Mutating a minibinder against a Serratia tail fiber assembly protein

Target, the Serratia tail fiber assembly protein: MRMNSFTRYTPKEPAFGAPALYLQDEKGRDWYAMQAKFTKKFKLAILPDTGVIRSITQDISALFPEGLTVVDIDILPEGCNISGDWVYSNGSIKKDAAADARAAIAQKAALMNQASNQILVLTDAVDLGMASEEDKIALEAWRTYRVLLSRVDTAAAPVIDWPEAP

Starting binder: SAERFIEELLKELRKKGHPGFIDRIEEAIEKFPLPEKVREKLRELLEEFKEKAREEKKSSPKSPLFRRVLVQTMEVIVEEEESQ

Backbone model:
């Protein structure tokens, strides 16, 4: 079962009263009236243009799918969730290929920030004449690591050769 | 906060047909710290739902879907006022 691109509307005879919120799909079919047609185990609310899964439930009445498409399916792939990494298309679900690149971008940013914080403290110690010999060695190691890290190509995810942190 | 109000409504919805559902929702509308404009909209919504329930039956609505529609509509009202 599939209902595409829900929008708000006012029914001629509102079953739950005029102030309740009603949705229709792009064919003008009412959301509440059509819920019983979704007989497969899992109900998915997906982005209409991309198929990105925004919600998963076994209880169709838990969905208020404004601006979304609703489909049902009997089997989910292992690990399927609503993280934004999972895409429904034509009765199947696959993990989004760009998800690995997004994860790599986030990891690189976190590691760059960690390295910058270490370098900031060690540089202050050097500038104030408070640095030990170990501090100077660590500063050079962290600077080298940050340079190597800046050169990491996150578009090569998931196969990335991360430099070793000091 | 609005999140605590919504959590309370969802707890009431999960109580599976307990008598006094409408009364507990009405109490939550008055009890939680909500902007007054939001509170007034929720009061009006609740009164319209009560009236619709009386038109179909002499007692409060007992349908799980009827209760779900009430709570979902309240959730959307609260969320939209927060994003303004």
């Amino acid at each position: 079962m599939r209902m595409n691109s829900f929008t708000r509307y006012t029914p001629k005879e509102p079953a739950f009263g005029a102030p309740a919120l009603y949705l229709q799909d792009e064919k003008g079919r009412d959301w509440y009236a059509m819920q019983a047609k979704f007989t497969k185990k899992f109900k998915l609310a997906i982005l209409p243009d991309t198929g990105v899964i925004r919600s998963i439930t076994q209880d169709i009445s838990a969905l208020f799918p404004e601006g979304l498409t609703v489909v049902d399916i009997d089997i989910l792939p292992e690990g399927c969730n609503i993280s934004g990494d999972w895409v429904y298309s034509n009765g199947s679900i696959k993990k989004d290929a760009a998800a690995d690149a997004r994860a790599a971008i986030a990891q690189k940013a976190a590691l760059m920030n960690q390295a910058s914080n270490q370098i900031l403290v060690l540089t202050d110690a050097v500038d104030l004449g408070m640095a030990s010999e170990e501090d100077k060695i660590a500063l050079e190691a962290w600077r080298t690591y940050r340079v190597l890290l800046s050169r990491v190509d996150t578009a090569a995810a998931p196969v990335i050769d991360w430099p070793e942190a000091p | 906060s609005a999140e605590r109000f919504i959590e309370e409504l969802l707890k009431e919805l999960r109580k599976k047909g307990h008598p006094g559902f409408i009364d507990r929702i009405e109490e939550a509308i008055e009890k939680f710290p909500l902007p007054e404009k939001v509170r007034e909209k929720l009061r009006e919504l609740l009164e319209e739902f009560k009236e619709k329930a009386r038109e179909e039956k002499k007692s409060s609505p007992k349908s799980p879907l009827f209760r779900r529609v009430l709570v979902q509509t309240m959730e959307v009202i609260v969320e939209e006022e927060e994003s303004q």

All structures and changes in binding described here are computed, not measured.

Binder E75, on helix 4, has no steady target contact. Which way does E75→R move predicted binding relative to the baseline, the best design so far and for now the starting binder?

Prediction: Downward. R75 and binder Q72 gain hydrogen bonds to the target backbone at A62 and L63, respectively, while binder R68 loses its packing on A62. These contacts do not readily explain the decline.

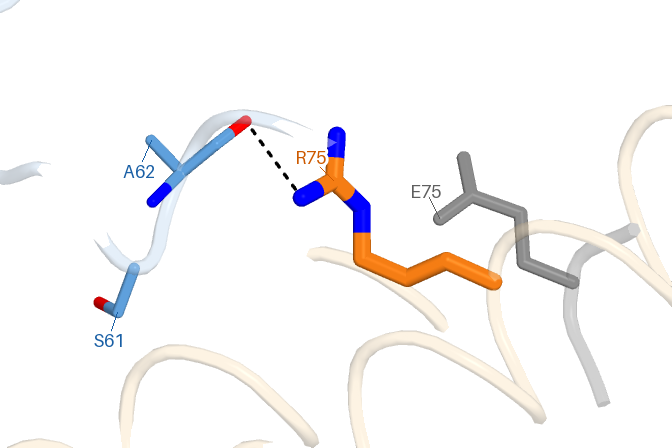
E75→R near target S61 and A62, with the old side chain gray, the new one orange and target residues blue. These views use one predicted model apiece and draw its polar contacts as dashes; only those that persist from model to model count as bonds in the text.

Binder L65, on helix 4, packs against target F16. What does L65→F do to predicted affinity?

Prediction: It lowers it sharply, and no reliable bound structure emerges. A rigid aromatic ring may be hard to fit here.

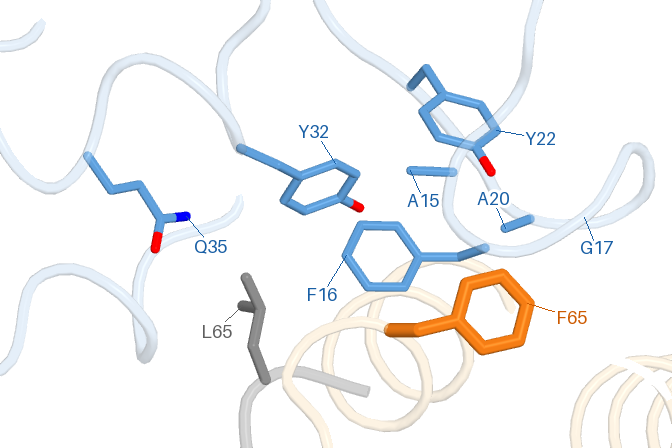
L65→F laid onto the earlier design's pose, near target F16, Y32 and Q35.

True or false: replacing that same neighbor of target F16 through L65→I gives weaker predicted binding than the baseline.

Prediction: True, much weaker, with an uncertain placement. Isoleucine matches leucine in size but branches next to the backbone, so shape may matter more than greasiness.

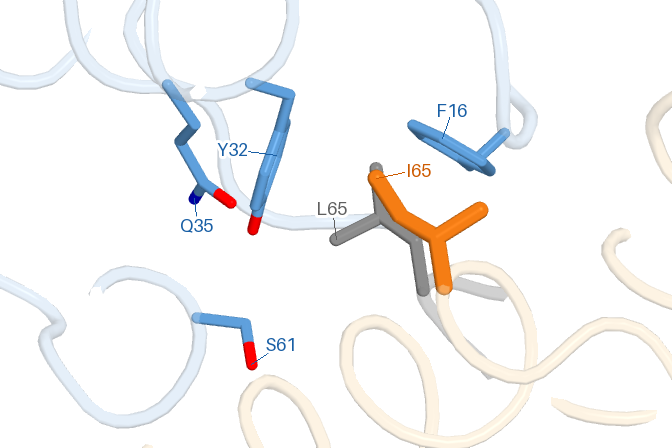
L65→I near target F16, Y32 and Q35.

On helix 4, binder F66 grazes target F16, and binder V76 rests on target L21 and F64. Which way does predicted binding go with F66→V and V76→T?

Prediction: Steeply downward, without a dependable complex. Threonine may bring an unwelcome hydroxyl to a nonpolar patch, but the lost ring at 66 could also be responsible.

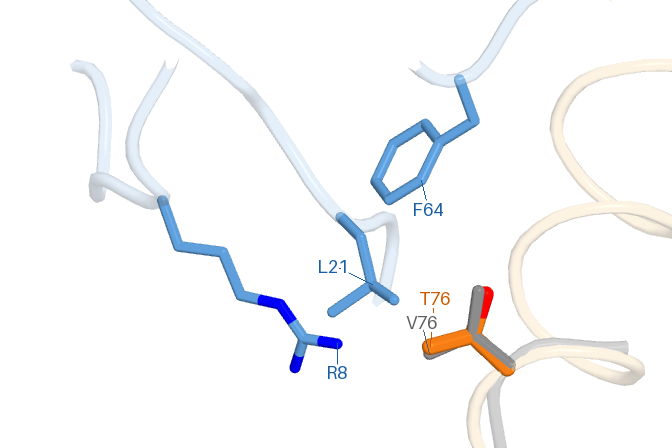
V76→T near target R8, L21 and F64.

Binder T73, on helix 4, packs on target L21, while binder E75 has no lasting partner. What do T73→N and E75→R together do to predicted affinity?

Prediction: They raise it, and this mutant becomes the baseline. N73 packs on target A20 and L21 and hydrogen-bonds to Y32 and the L21 backbone. R75 makes no steady contact here. Since E75→R alone does harm, the likely source of the gain is the asparagine, whose amide can both donate and accept hydrogen bonds.

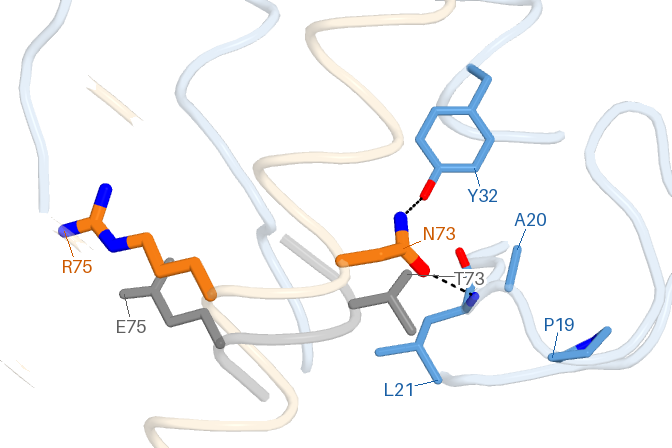
T73→N and E75→R, with target P19, A20, L21 and Y32.

Binder E48, on helix 3, lies against target G17 and P19. Binder R68, on helix 4, forms a salt bridge with target D59 and both packs on and hydrogen-bonds to target S61. True or false: E48→L with R68→E is predicted to bind less tightly than the baseline.

Prediction: True, far less tightly, and the binder's position is unresolved. Placing a negative charge near D59 is a plausible cause, though this pair cannot separate the two mutations.

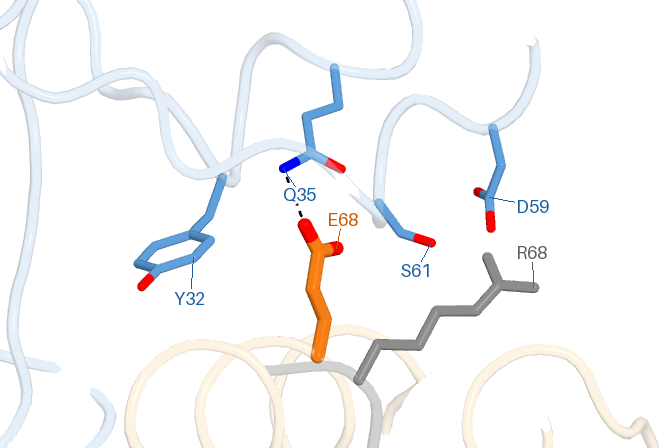
R68→E near target D59 and S61.

Binder E44, on helix 3, touches target P19, and binder N73 holds target A20, L21 and Y32. In which direction do E44→M and N73→I shift predicted binding?

Prediction: Far downward, with no trustworthy pose. Isoleucine cannot make asparagine's side-chain hydrogen bonds, which may explain the loss, although M44 could contribute.

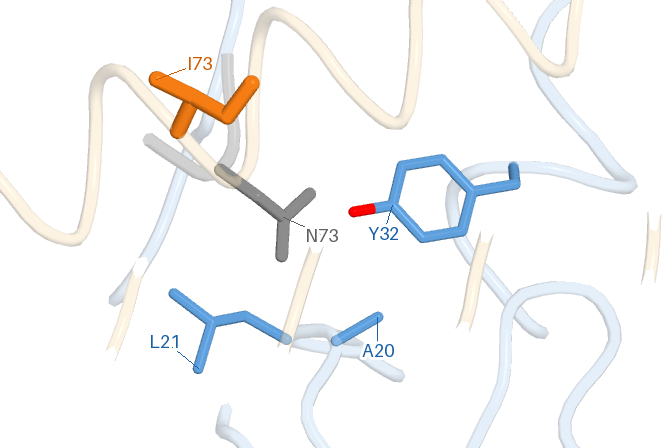
N73→I laid onto the earlier design's pose, near target A20, L21 and Y32.

Binder V76 sits against target L21 and F64. What does V76→A do to predicted affinity?

Prediction: It lowers it greatly, leaving the bound arrangement in doubt. Alanine is probably too small to cover this patch. Together with the earlier threonine mutant, this suggests a need for nonpolar bulk.

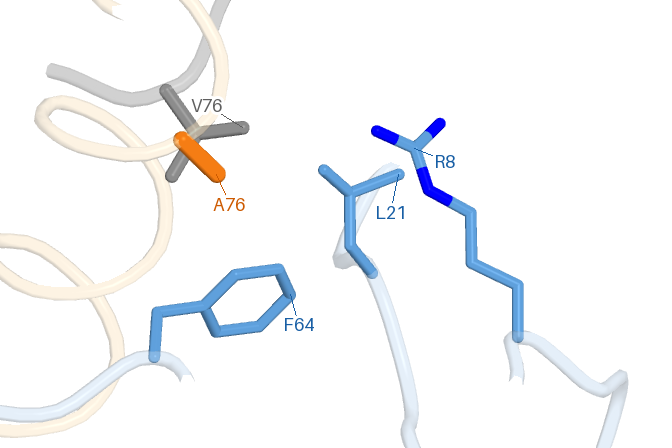
V76→A near target R8, L21 and F64.

Binder R68 engages target D59 and S61, and its neighbor V69 packs on target F16 and Y32. True or false: R68→M with V69→M weakens predicted binding.

Prediction: True, by a wide margin, and no convincing complex forms. Methionine cannot make the salt bridge at 68 and may be too long at 69. Either could account for the drop.

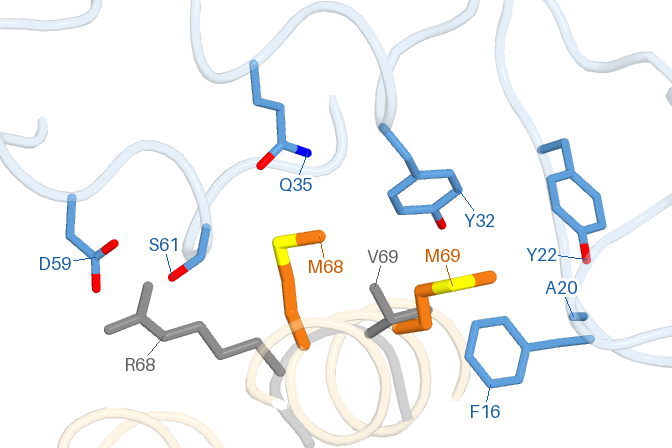
R68→M and V69→M near target F16, Y32, D59 and S61.

Binder R68 pairs with target D59 and hydrogen-bonds to target S61. Which way does R68→E alone move predicted binding?

Prediction: Strongly downward. E68 still packs on S61, but both polar links vanish and its negative charge sits close to that of D59. Binder Q72 also loses its packing on target F64. Repulsion replacing attraction is the likely reason, and this mutation could be enough to explain the earlier result with E48→L.

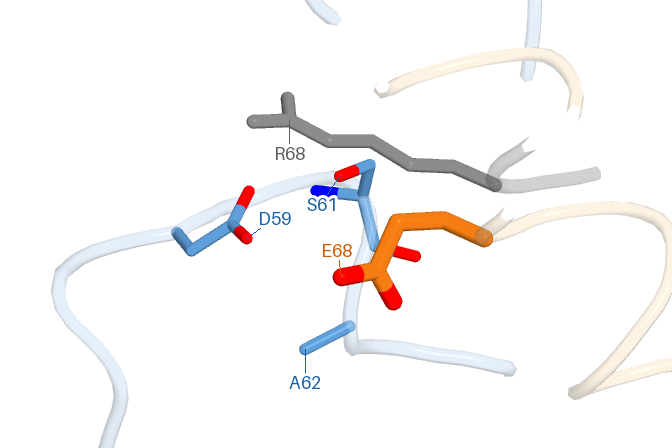
R68→E near target D59, S61 and A62.

Binder Q72, on helix 4, hydrogen-bonds to the backbone of target A62 and packs on target F64. What does Q72→L do to predicted affinity?

Prediction: It raises it, and L72 joins the baseline. Leucine gives up the hydrogen bond and packs on both target L63 and F64. Covering these hydrophobic residues apparently outweighs one polar contact.

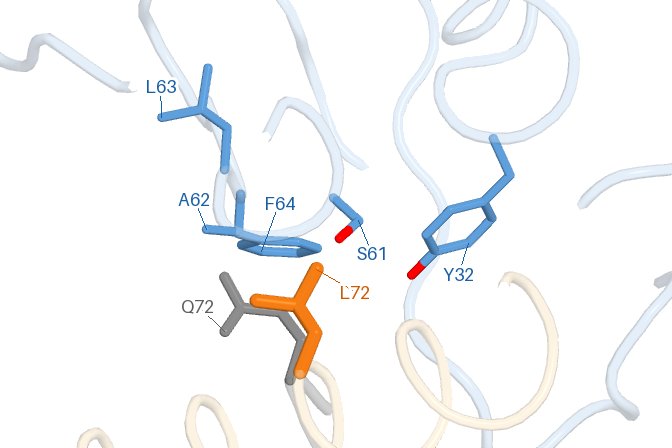
Q72→L near target A62, L63 and F64.

Binder R24, on helix 2, has no steady target contact, and binder L65 now only brushes target Q35. True or false: R24→K with L65→Q is predicted to bind less tightly than the baseline.

Prediction: False; it binds more tightly, and both mutations are carried forward. Q65 hydrogen-bonds to the backbone of target Y32, while K24 gains no steady contact. A flexible polar side chain may suit 65 better than leucine, phenylalanine or isoleucine, none of which can offer that bond. Neither mutation is tested alone, so the credit is tentative.

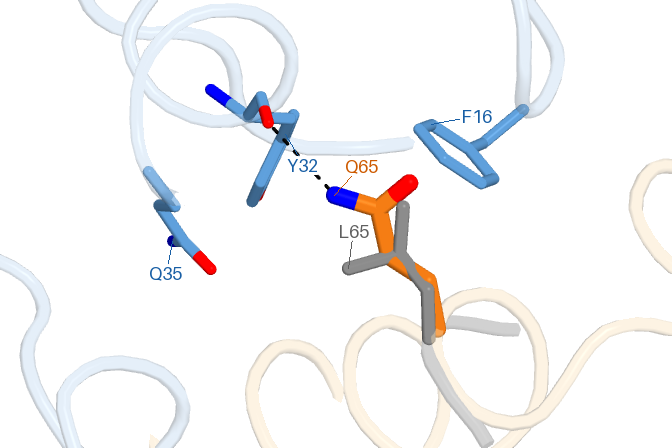
L65→Q near target F16, Y32 and Q35.

Binder F49, on helix 3, packs on target F16, and binder S60 sits in a loop with no lasting target contact. Which way, if any, do F49→M and S60→E move predicted binding?

Prediction: Neither way appreciably, so the baseline stays. M49 still packs on F16, and E60 finds no steady partner. Binder Q65 loses its hydrogen bond and binder F66 its contact with target F16, at little apparent cost. Methionine seems a workable substitute for the ring.

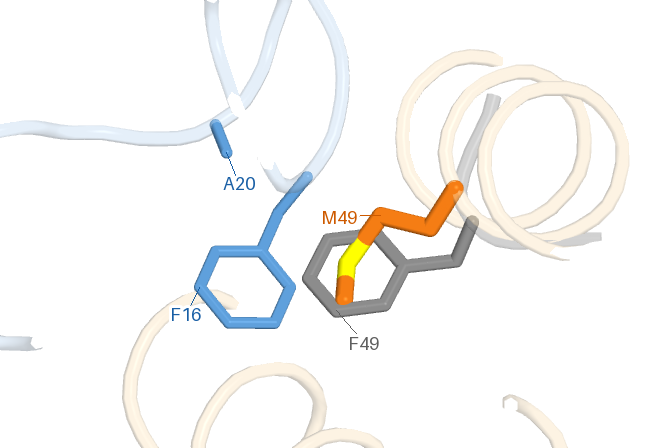
F49→M near target F16 and A20.

Binder L45, on helix 3, packs on target P19 and A20, while binder N73 hydrogen-bonds to target L21 and Y32. What do L45→H and N73→T do to predicted affinity?

Prediction: They lower it substantially. H45 trades its packing for a hydrogen bond to the P19 backbone. T73 keeps its packing and backbone bond with L21 but loses A20 and Y32. Binder Q65 also loses its hydrogen bond, and binder L72 its contact with target L63. The result fits a preference for asparagine at 73, though histidine may share the blame.

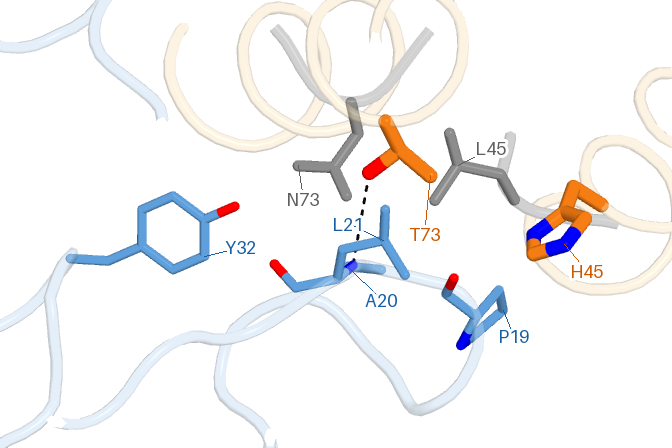
L45→H and N73→T near target P19, A20, L21 and Y32.

Binder F49 rests on target F16, and binder R75 now hydrogen-bonds to the backbone of target A62. True or false: F49→I with R75→Q gives weaker predicted binding than the baseline.

Prediction: True, it is weaker. I49 still packs on F16, but Q75 has no steady contact, and binder Q65 loses its bond to target Y32. Glutamine may be too short to reach A62, or isoleucine may fit less well than phenylalanine or methionine.

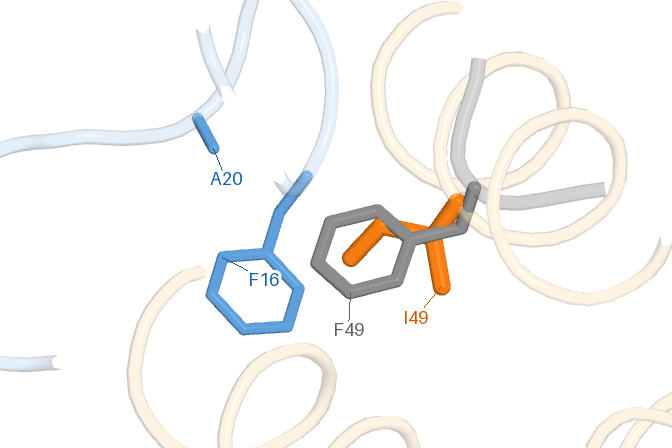
F49→I near target F16 and A20.

The best design overall carries R24→K, L65→Q, Q72→L, T73→N and E75→R. It is predicted to bind far better than the starting binder, with a confidently modelled interface.

Final binder: SAERFIEELLKELRKKGHPGFIDKIEEAIEKFPLPEKVREKLRELLEEFKEKAREEKKSSPKSPQFRRVLVLNMRVIVEEEESQ

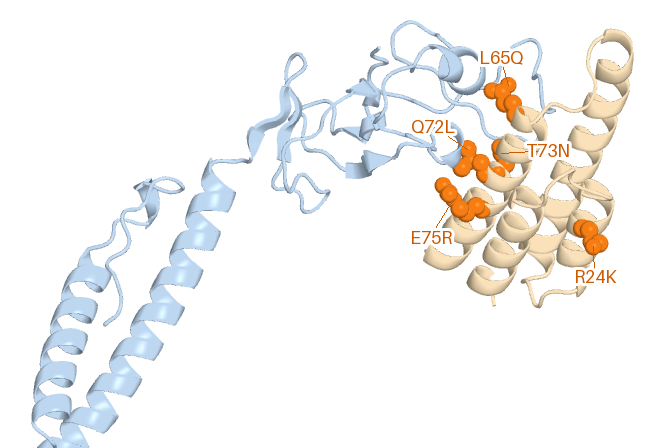
The final complex, with the target pale blue, the binder pale orange and side chains that differ from the start as orange spheres.

The predictions favor nonpolar cover for the target's hydrophobic loop residues. Binder L72 and V76 share target F64 and reach L63 and L21, respectively. Binder F49, F66 and V69 gather around target F16, with methionine apparently tolerated at 49, and binder L45 lies on target P19 and A20.

They also favor well-placed amides: asparagine at binder 73 for target Y32 and the L21 backbone and, more tentatively, glutamine at 65 for the Y32 backbone. Arginine is preferred at binder 68, near target D59 and S61, although only its S61 packing persists in the final model. Binder R75 reaches the target A62 backbone, but is unfavorable when introduced alone.

The clearest things to avoid are a negative charge at binder 68, a small side chain at 76, and phenylalanine or isoleucine at 65. Threonine at 76, histidine at 45, methionine at 69 and any replacement of N73 are also suspect, though that evidence comes from paired mutations.